A tryptophan, the only one in its chain, sits on a strand of the target, the mRNA interferase YoeB from the Parcubacteria group. Nearby are loops rich in histidine, proline and phenylalanine. YoeB proteins are bacterial toxins that cleave mRNA. The binder was a 119-residue nanobody, and a script made replacements in it, each time starting from the best design so far, called the baseline here. Nothing was measured: the structures were predictions, and every effect on binding was judged by computation from the modelled interface. Both chains are numbered sequentially, so the nanobody positions follow no antibody numbering scheme.

Target sequence: MRIFFTSRFERSFKGLVSQLQQLARMKIDLFRESPFHPTLHTHKLSNSELWAFSVDNKNRVIFRFQKDGEALLINIGDHSIYRKIA

Starting nanobody: QVKLQESGGGLVQPGGSLRLSCASSVPLSRFDAMGWYRQAPGKQRELVAGIVDNGATMYADSVKGRFTISRDDAKNTVFLQMNSLTTEDTAVYYCNAFVNEGGENYNYWGQGTQVTVSS

The two are predicted to dock like this:
């Protein structure tokens, strides 16, 4: 599955500490191969076309499935990123 | 109760085609995503193809360009068209429906249908 990143995702990713960046890369690679793998806890956000998967206990990726069989990764960070998708 | 029933498996020669069907006892709109998984002898069950509620599809790299997932909401049915089959496609194929409800993940599975690719 092809993955695209928004400018917001890239800015948020650069702001993560190095260890979290490494974990996020591993989780994104797993997402490419198996987007519904149990360890990702992938779920649709209420009343939205947006979805989320877990990087760790506190950090999530917000994304959207696109009609071309691709995913657009919109943001990464702790639960505060849900307020920024409005 | 959610019930999924696969059909359309069988024996086919390399280069052949099969179409799998998965009938749901409930409207497909109940689910966030549906998909086809397969399990070959001695291997882990793997995602083959998925379709989400907005119509977006996804495929394992090993089946891209050969397999097509589709759904018919009026018939409560998901399909997998499998073309250009090889012996590596031999497996039990399972239909799956996924929903996250109230923060909990729910997966519904069919019983599976055998696909055997042999000359």
């Amino acid at each position: 599955m092809r993955i695209f990143f928004t400018s917001r995702f890239e800015r948020s990713f650069k702001g993560l500490v190095s260890q979290l960046q490494q974990l996020a890369r591993m989780k994104i690679d797993l997402f490419r191969e198996s987007p519904f793998h149990p360890t990702l806890h992938t779920h649709k956000l209420s009343n939205s076309e947006l979805w989320a998967f877990s990087v760790d206990n506190k950090n999530r990726v917000i994304f959207r499935f696109q009609k071309d069989g691709e995913a657009l990764l919109i943001n990464i960070g702790d639960h505060s990123i849900y307020r920024k998708i409005a | 109760q959610v019930k999924l029933q696969e059909s359309g498996g069988g024996l086919v020669q390399p280069g052949g085609s099969l179409r799998l069907s998965c009938a749901s006892s409930v409207p497909l709109s109940r689910f966030d995503a549906m998909g086809w998984y397969r399990q070959a002898p001695g291997k882990q069950r793997e995602l083959v193809a998925g379709i989400v509620d907005n119509g977006a599809t996804m495929y394992a790299d090993s089946v891209k360009g050969r397999f097509t997932i589709s759904r018919d909401d009026a018939k409560n049915t998901v399909f997998l068209q499998m073309n250009s089959l090889t012996t590596e496609d031999t497996a039990v194929y399972y239909c799956n429906a996924f929903v996250n409800e109230g923060g909990e993940n729910y997966n519904y599975w069919g019983q599976g249908t055998q696909v055997t690719v042999s000359s």

The first variant carried N105Q in the nanobody's CDR3, and its predicted affinity was lower than that of the starting design. Glutamine keeps the amide of asparagine and extends it by a methylene. Neither design could be placed on the target with confidence, so there were no trustworthy contacts to explain the difference.

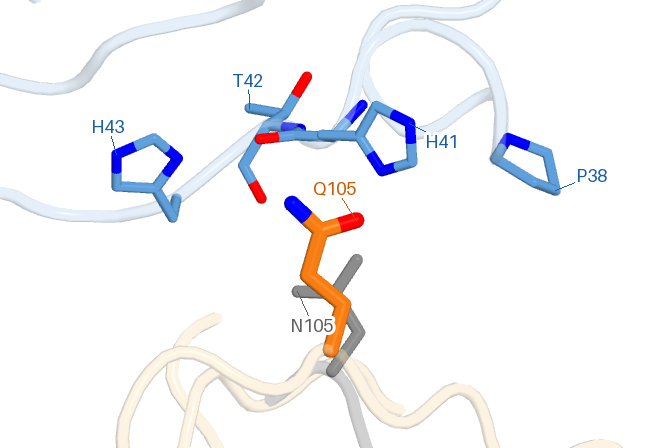
N105Q near the target's Pro38, His41, Thr42 and His43, with the old side chain in gray, the new one in orange and target residues in blue. In every panel, a dashed line is a polar contact in that particular model; some don't hold up in repeat predictions, and the text doesn't count them.

V52I, in CDR2, also lowered the predicted affinity. This replacement slightly enlarged a branched, hydrophobic side chain. Its position against the target was uncertain both before and after, which left the cause unknown.

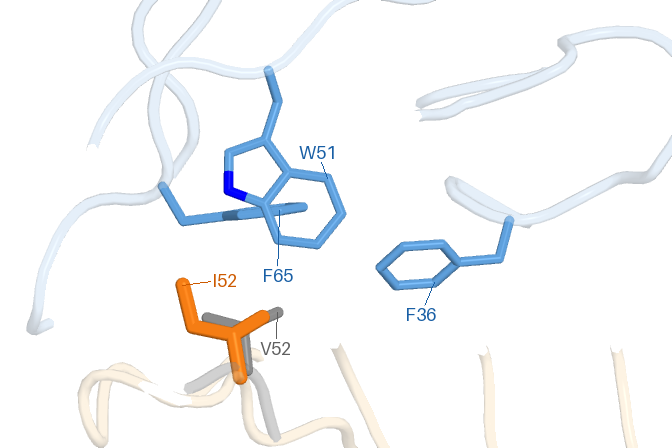
V52I with the target's Phe36, Trp51 and Phe65.

With A56Y, further along CDR2, predicted affinity fell below the baseline again. Exchanging a methyl group for a phenol ring offers much more surface for packing, but the nanobody still found no reliable binding mode in which to judge that ring.

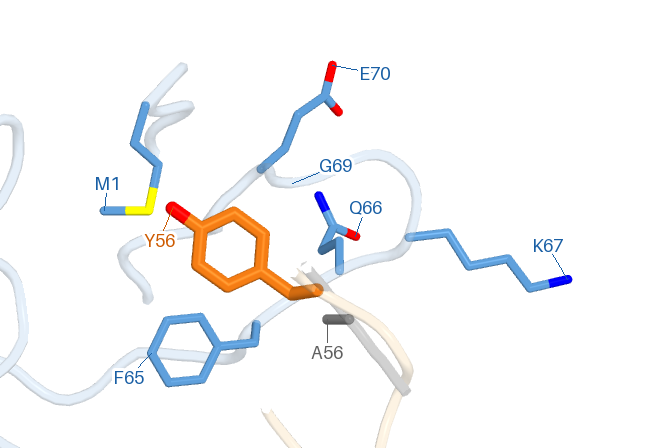
A56Y beside the target's Met1, Phe65, Gln66 and Lys67.

A56S, at the same position, likewise gave a lower predicted affinity. Serine adds only a hydroxyl to alanine, and the docking remained too uncertain to interpret. Neither a large aromatic nor a small polar side chain had helped here on its own, and the starting design remained the baseline.

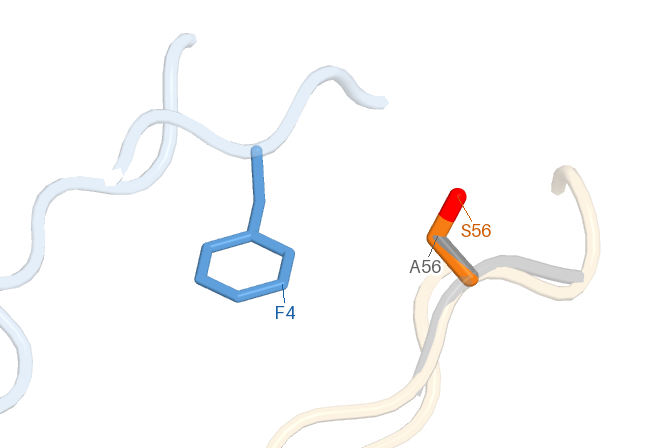
A56S and the target's Phe4, with the old binder superposed on the new pose.

The next variant combined A56Y with F98Y in CDR3, and predicted affinity was far higher. For the first time the model placed the nanobody confidently. Its Tyr56 lay against the target's Phe65, Gln66 and Lys67, where a strand runs into a loop. Its Tyr98 rested on the target's Phe36 and Thr42 and formed a hydrogen bond to the backbone of Thr42, something the original phenylalanine side chain could not do.

Since A56Y alone had lowered the prediction, F98Y evidently mattered. It had not been tried alone, however, so the gain could have come from Tyr98 or from the two tyrosines together. Both were carried forward into the new baseline.

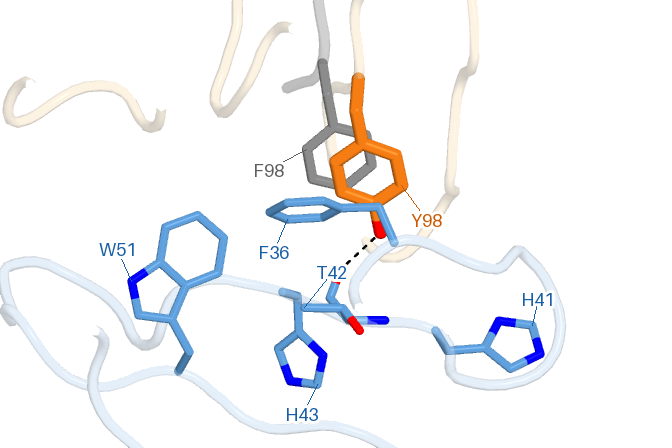
F98Y among the target's Phe36, His41, Thr42, His43 and Trp51.

M58I, in CDR2, made the predicted affinity far lower. The nanobody's Met58 had been touching a hydrophobic patch formed by the target's Met1, Phe36 and Phe65, and with isoleucine the whole complex lost its well-defined arrangement. Isoleucine is just as greasy, but it is shorter and branches next to the backbone. A reasonable inference was that this patch called for reach and a suitable shape as well as hydrophobicity. Methionine stayed.

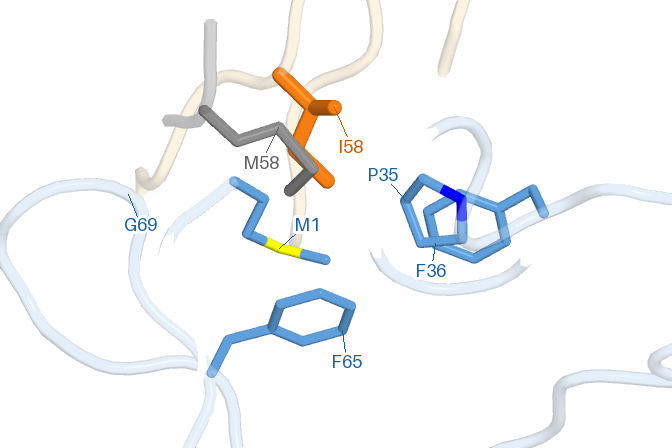
M58I facing the target's Met1, Pro35, Phe36, Phe65 and Gly69.

Predicted affinity rose with N100Y in CDR3. The nanobody's Asn100 had contacted the target's His43, whereas Tyr100 reached both His41 and His43. A broad aromatic ring is a good partner for imidazole rings, and covering the pair probably accounted for the gain. Elsewhere, the nanobody's Asn105 settled against the target's Pro38, while its Asp32 eased away from Trp51. Tyr100 joined the baseline.

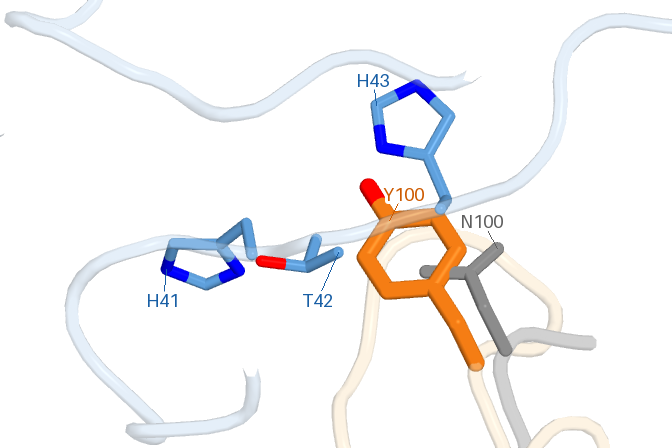
N100Y alongside the target's His41, Thr42 and His43.

N105Q was then tried on this baseline, and predicted affinity was essentially unchanged. Asn105 had been touching the target's Pro38 and hydrogen bonding to its backbone and to His41. Gln105 kept all of this and added some packing against His41, which suggested that either amide could serve. Away from the replacement, the nanobody's Thr57 gained a backbone-to-backbone hydrogen bond with the target's Gly69, and its Met58 lost touch with the target's Met1. With no net benefit, asparagine was retained.

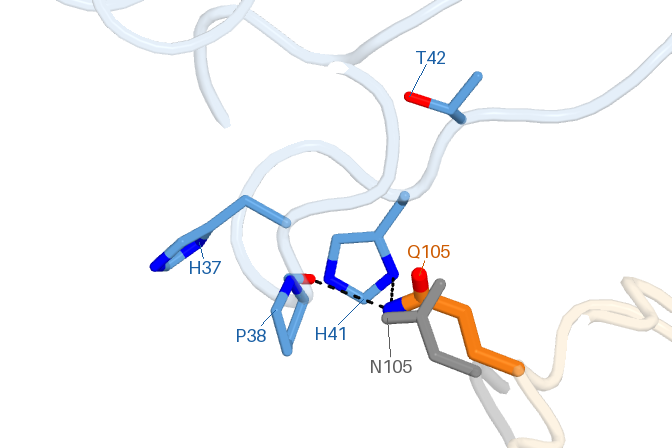
N105Q with the target's His37, Pro38, His41 and Thr42.

M58F gave a higher predicted affinity. Phe58 kept the methionine's partners on the target, Met1, Phe36 and Phe65, and extended to Pro35 and Gly69. A flat, rigid ring can lie against other aromatics and against proline, and it appeared to fill this patch more completely. That fitted the isoleucine result, since methionine and phenylalanine both reach further and neither branches at the first side-chain carbon. The nanobody's Asp53 also came up against the target's Lys44, while its framework residue Leu47 lost contact with Pro35. The baseline now included Phe58.

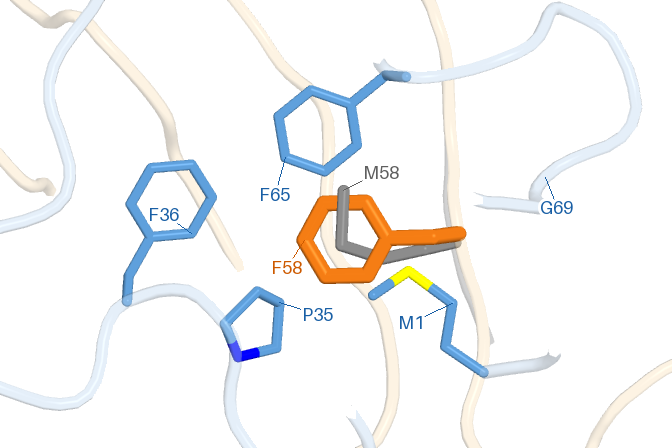
M58F at the target's Met1, Pro35, Phe36, Phe65 and Gly69.

Repeating N105Q with Phe58 in place left the predicted affinity about level. Once more the glutamine preserved the hydrogen bonds to the target's Pro38 backbone and His41, and lay more closely against that histidine. The extra methylene seemed to be tolerated without contributing much, and the baseline kept Asn105.

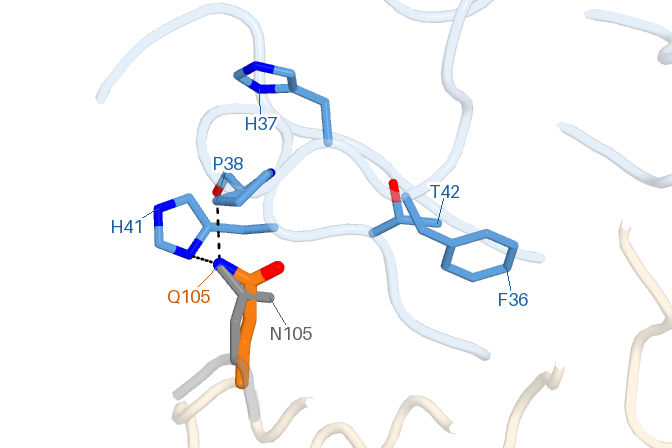
N105Q near the target's Phe36, Pro38, His41 and Thr42.

Y56F lowered the predicted affinity. Phe56 still met the target's Phe65, Gln66 and Lys67, and it now touched Met1, Asp68 and Gly69 as well. Next to it, the nanobody's Thr57 formed hydrogen bonds with the target's Asp68 and Gly69. But other parts of CDR2 let go: Asp53 no longer lay against the target's Lys44, Asn54 lost its hydrogen bond to Glu49, and Phe58 came away from Phe65.

The hydroxyl of Tyr56 had shown no hydrogen bond of its own, so the contacts gave no direct reason to need it. Perhaps the less polar ring drew CDR2 toward the target's Asp68 loop at the expense of more useful interactions. Tyr56 was kept.

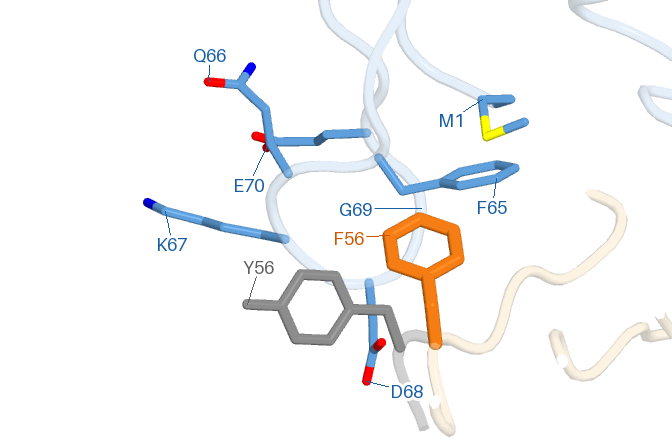
Y56F beside the target's Met1, Phe65, Gln66, Lys67, Asp68 and Gly69.

G103S, in CDR3, made no real difference to predicted affinity. Glycine and serine alike only grazed the target's His41. The position apparently lay at the edge of the interface, where a small hydroxyl found nothing to engage, and the replacement was not adopted.

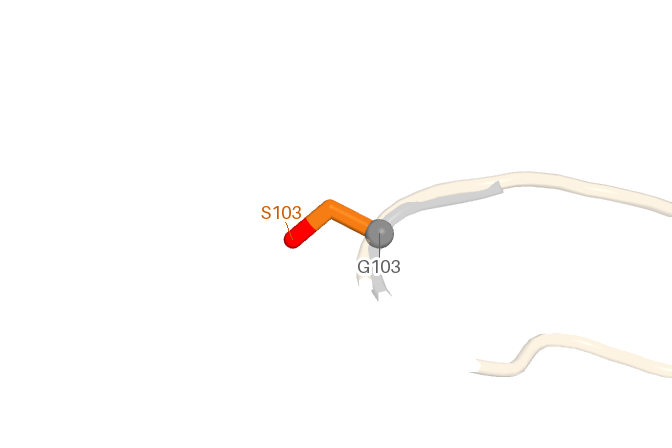
G103S, with no target residue near enough to be drawn.

When Y56F and N105Q were made together, predicted affinity came out lower. Gln105 held its usual contacts with the target's Pro38 and His41. Phe56 stayed on the target's Phe65 and Gln66 but left Lys67 and picked up Met1, Gly69 and Glu70. The nanobody again lost the Asp53 contact with the target's Lys44 and the Asn54 hydrogen bond to Glu49, and this time Phe58 parted from Met1. On this baseline N105Q alone had been neutral and Y56F alone unfavorable, so the phenylalanine was the likely cause. Neither replacement was carried forward.

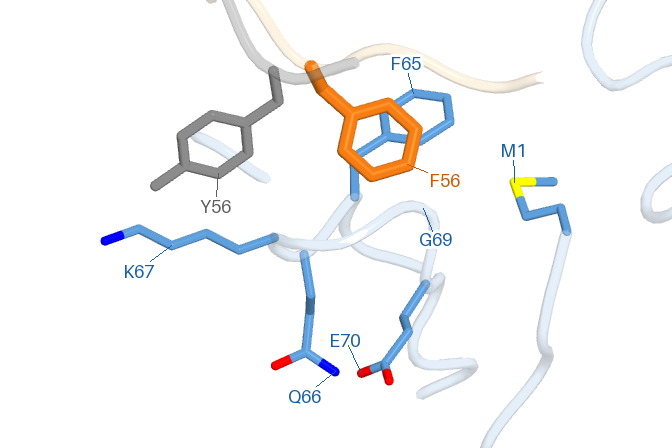
Y56F with the target's Met1, Phe65, Gln66, Gly69 and Glu70.

Y98F, which restored the starting residue, sent the predicted affinity far lower. The ring still sat on the target's Phe36 and Thr42, but the hydrogen bond to the Thr42 backbone was gone. Other contacts shifted too: the nanobody's Val52 left the target's Phe36, Tyr100 left His41, and Asn105 moved its packing from Pro38 to His41.

This variant isolated a single hydroxyl group. Its large effect suggested that the hydrogen bond fixed the register of CDR3, since a directional bond to the target's main chain can position a loop more precisely than packing alone. Tyr98 remained in the baseline.

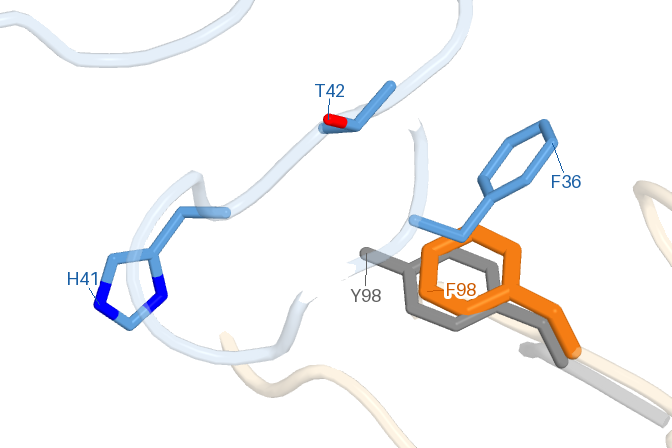
Y98F against the target's Phe36, His41 and Thr42.

V52I, now tested in a well-placed nanobody, left predicted affinity much as it was. Valine and isoleucine both nestled among the target's Phe36, Trp51 and Phe65. This aromatic cluster seemed to have room for the added carbon but offered it no new partner, so valine stayed.

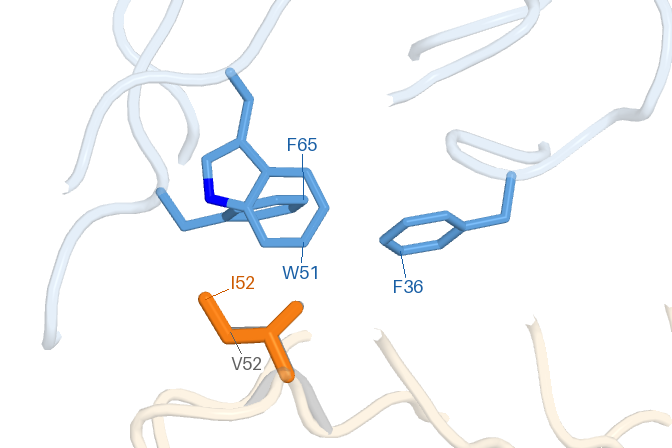
V52I amid the target's Phe36, Trp51 and Phe65.

There was also no appreciable change in predicted affinity with D32E in CDR1. Asp32 had only brushed the target's Trp51, and the longer glutamate made proper contact with it. A carboxylate is a poor match for a mostly nonpolar ring, and no salt bridge appeared, which may be why the closer approach earned nothing. Asp32 was retained.

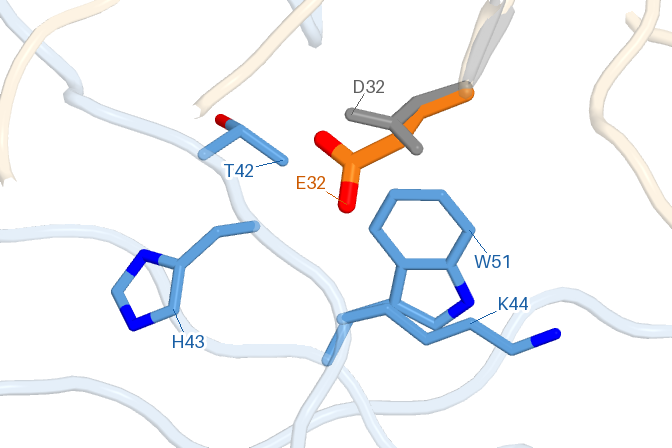
D32E near the target's Thr42, His43, Lys44 and Trp51.

Pairing V52T with Y100N brought the predicted affinity down. Thr52, similar in shape to valine but polar, kept contact with the target's Trp51 and Phe65 and lost Phe36. Asn100 touched His43 but no longer His41. The nanobody also lost the hydrogen bond from Asn54 to the target's Glu49 and the packing of Asn105 on Pro38. In exchange, its Asp32 met the target's Trp51 and its Lys64 hydrogen bonded to the backbone of Asp68.

Y100N undid an earlier gain and could have explained the decline by itself. A hydroxyl among aromatic rings may have added to the cost, but V52T was never tested alone. The baseline stood.

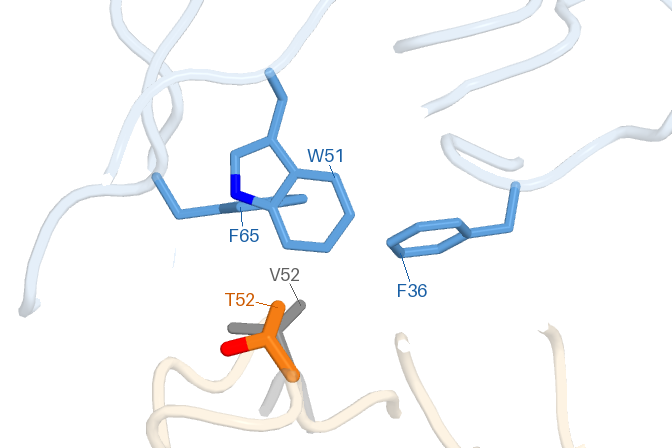
V52T with the target's Phe36, Trp51 and Phe65.

The best design of the run therefore carried A56Y, M58F, F98Y and N100Y. Its predicted affinity was far higher than that of the starting nanobody, and its interface was modelled with confidence.

Final nanobody: QVKLQESGGGLVQPGGSLRLSCASSVPLSRFDAMGWYRQAPGKQRELVAGIVDNGYTFYADSVKGRFTISRDDAKNTVFLQMNSLTTEDTAVYYCNAYVYEGGENYNYWGQGTQVTVSS

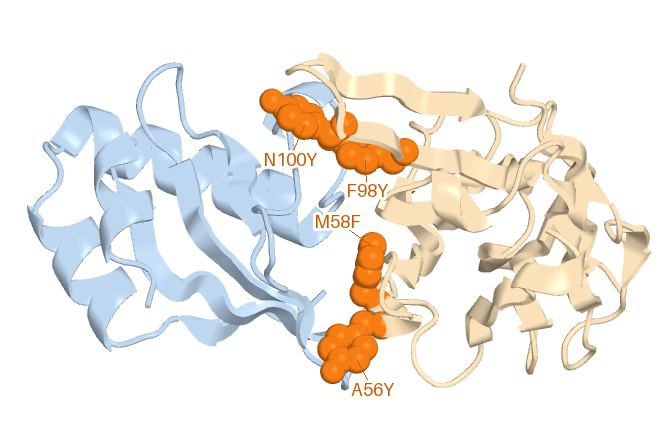
The whole final complex, with the target in pale blue, the nanobody in pale orange and the side chains that differ from the start as orange spheres.

Taken together, the predictions favored a binder that surrounded the target's Phe36, which the nanobody's Ala33, Val52, Phe58 and Tyr98 all touched. Position 98 needed a tyrosine, with its ring on Phe36 and its hydroxyl bonded to the Thr42 backbone. Position 58 did best with phenylalanine spread over the target's Met1, Pro35, Phe36 and Phe65. Tyrosine was preferred to asparagine at 100, across the target's His41 and His43, and to phenylalanine at 56, along Phe65 to Lys67, although Tyr56 had not helped without Tyr98. Valine or isoleucine suited position 52, and either amide suited 105. At the polar edge, the nanobody's Asn54 hydrogen bonded to the target's Glu49, and Asp53 formed a salt bridge with Lys44 while sitting close to the like charge of Glu49; neither position was varied.

The predictions argued most strongly against removing the hydroxyl at 98 or putting a short, branched side chain at 58. They also disfavored phenylalanine at 56 and the combination of threonine at 52 with asparagine at 100. Slightly larger side chains at 32, 52, 103 and 105 brought no predicted gain, and added contacts were of little use when they came at the cost of those already holding the loops in place.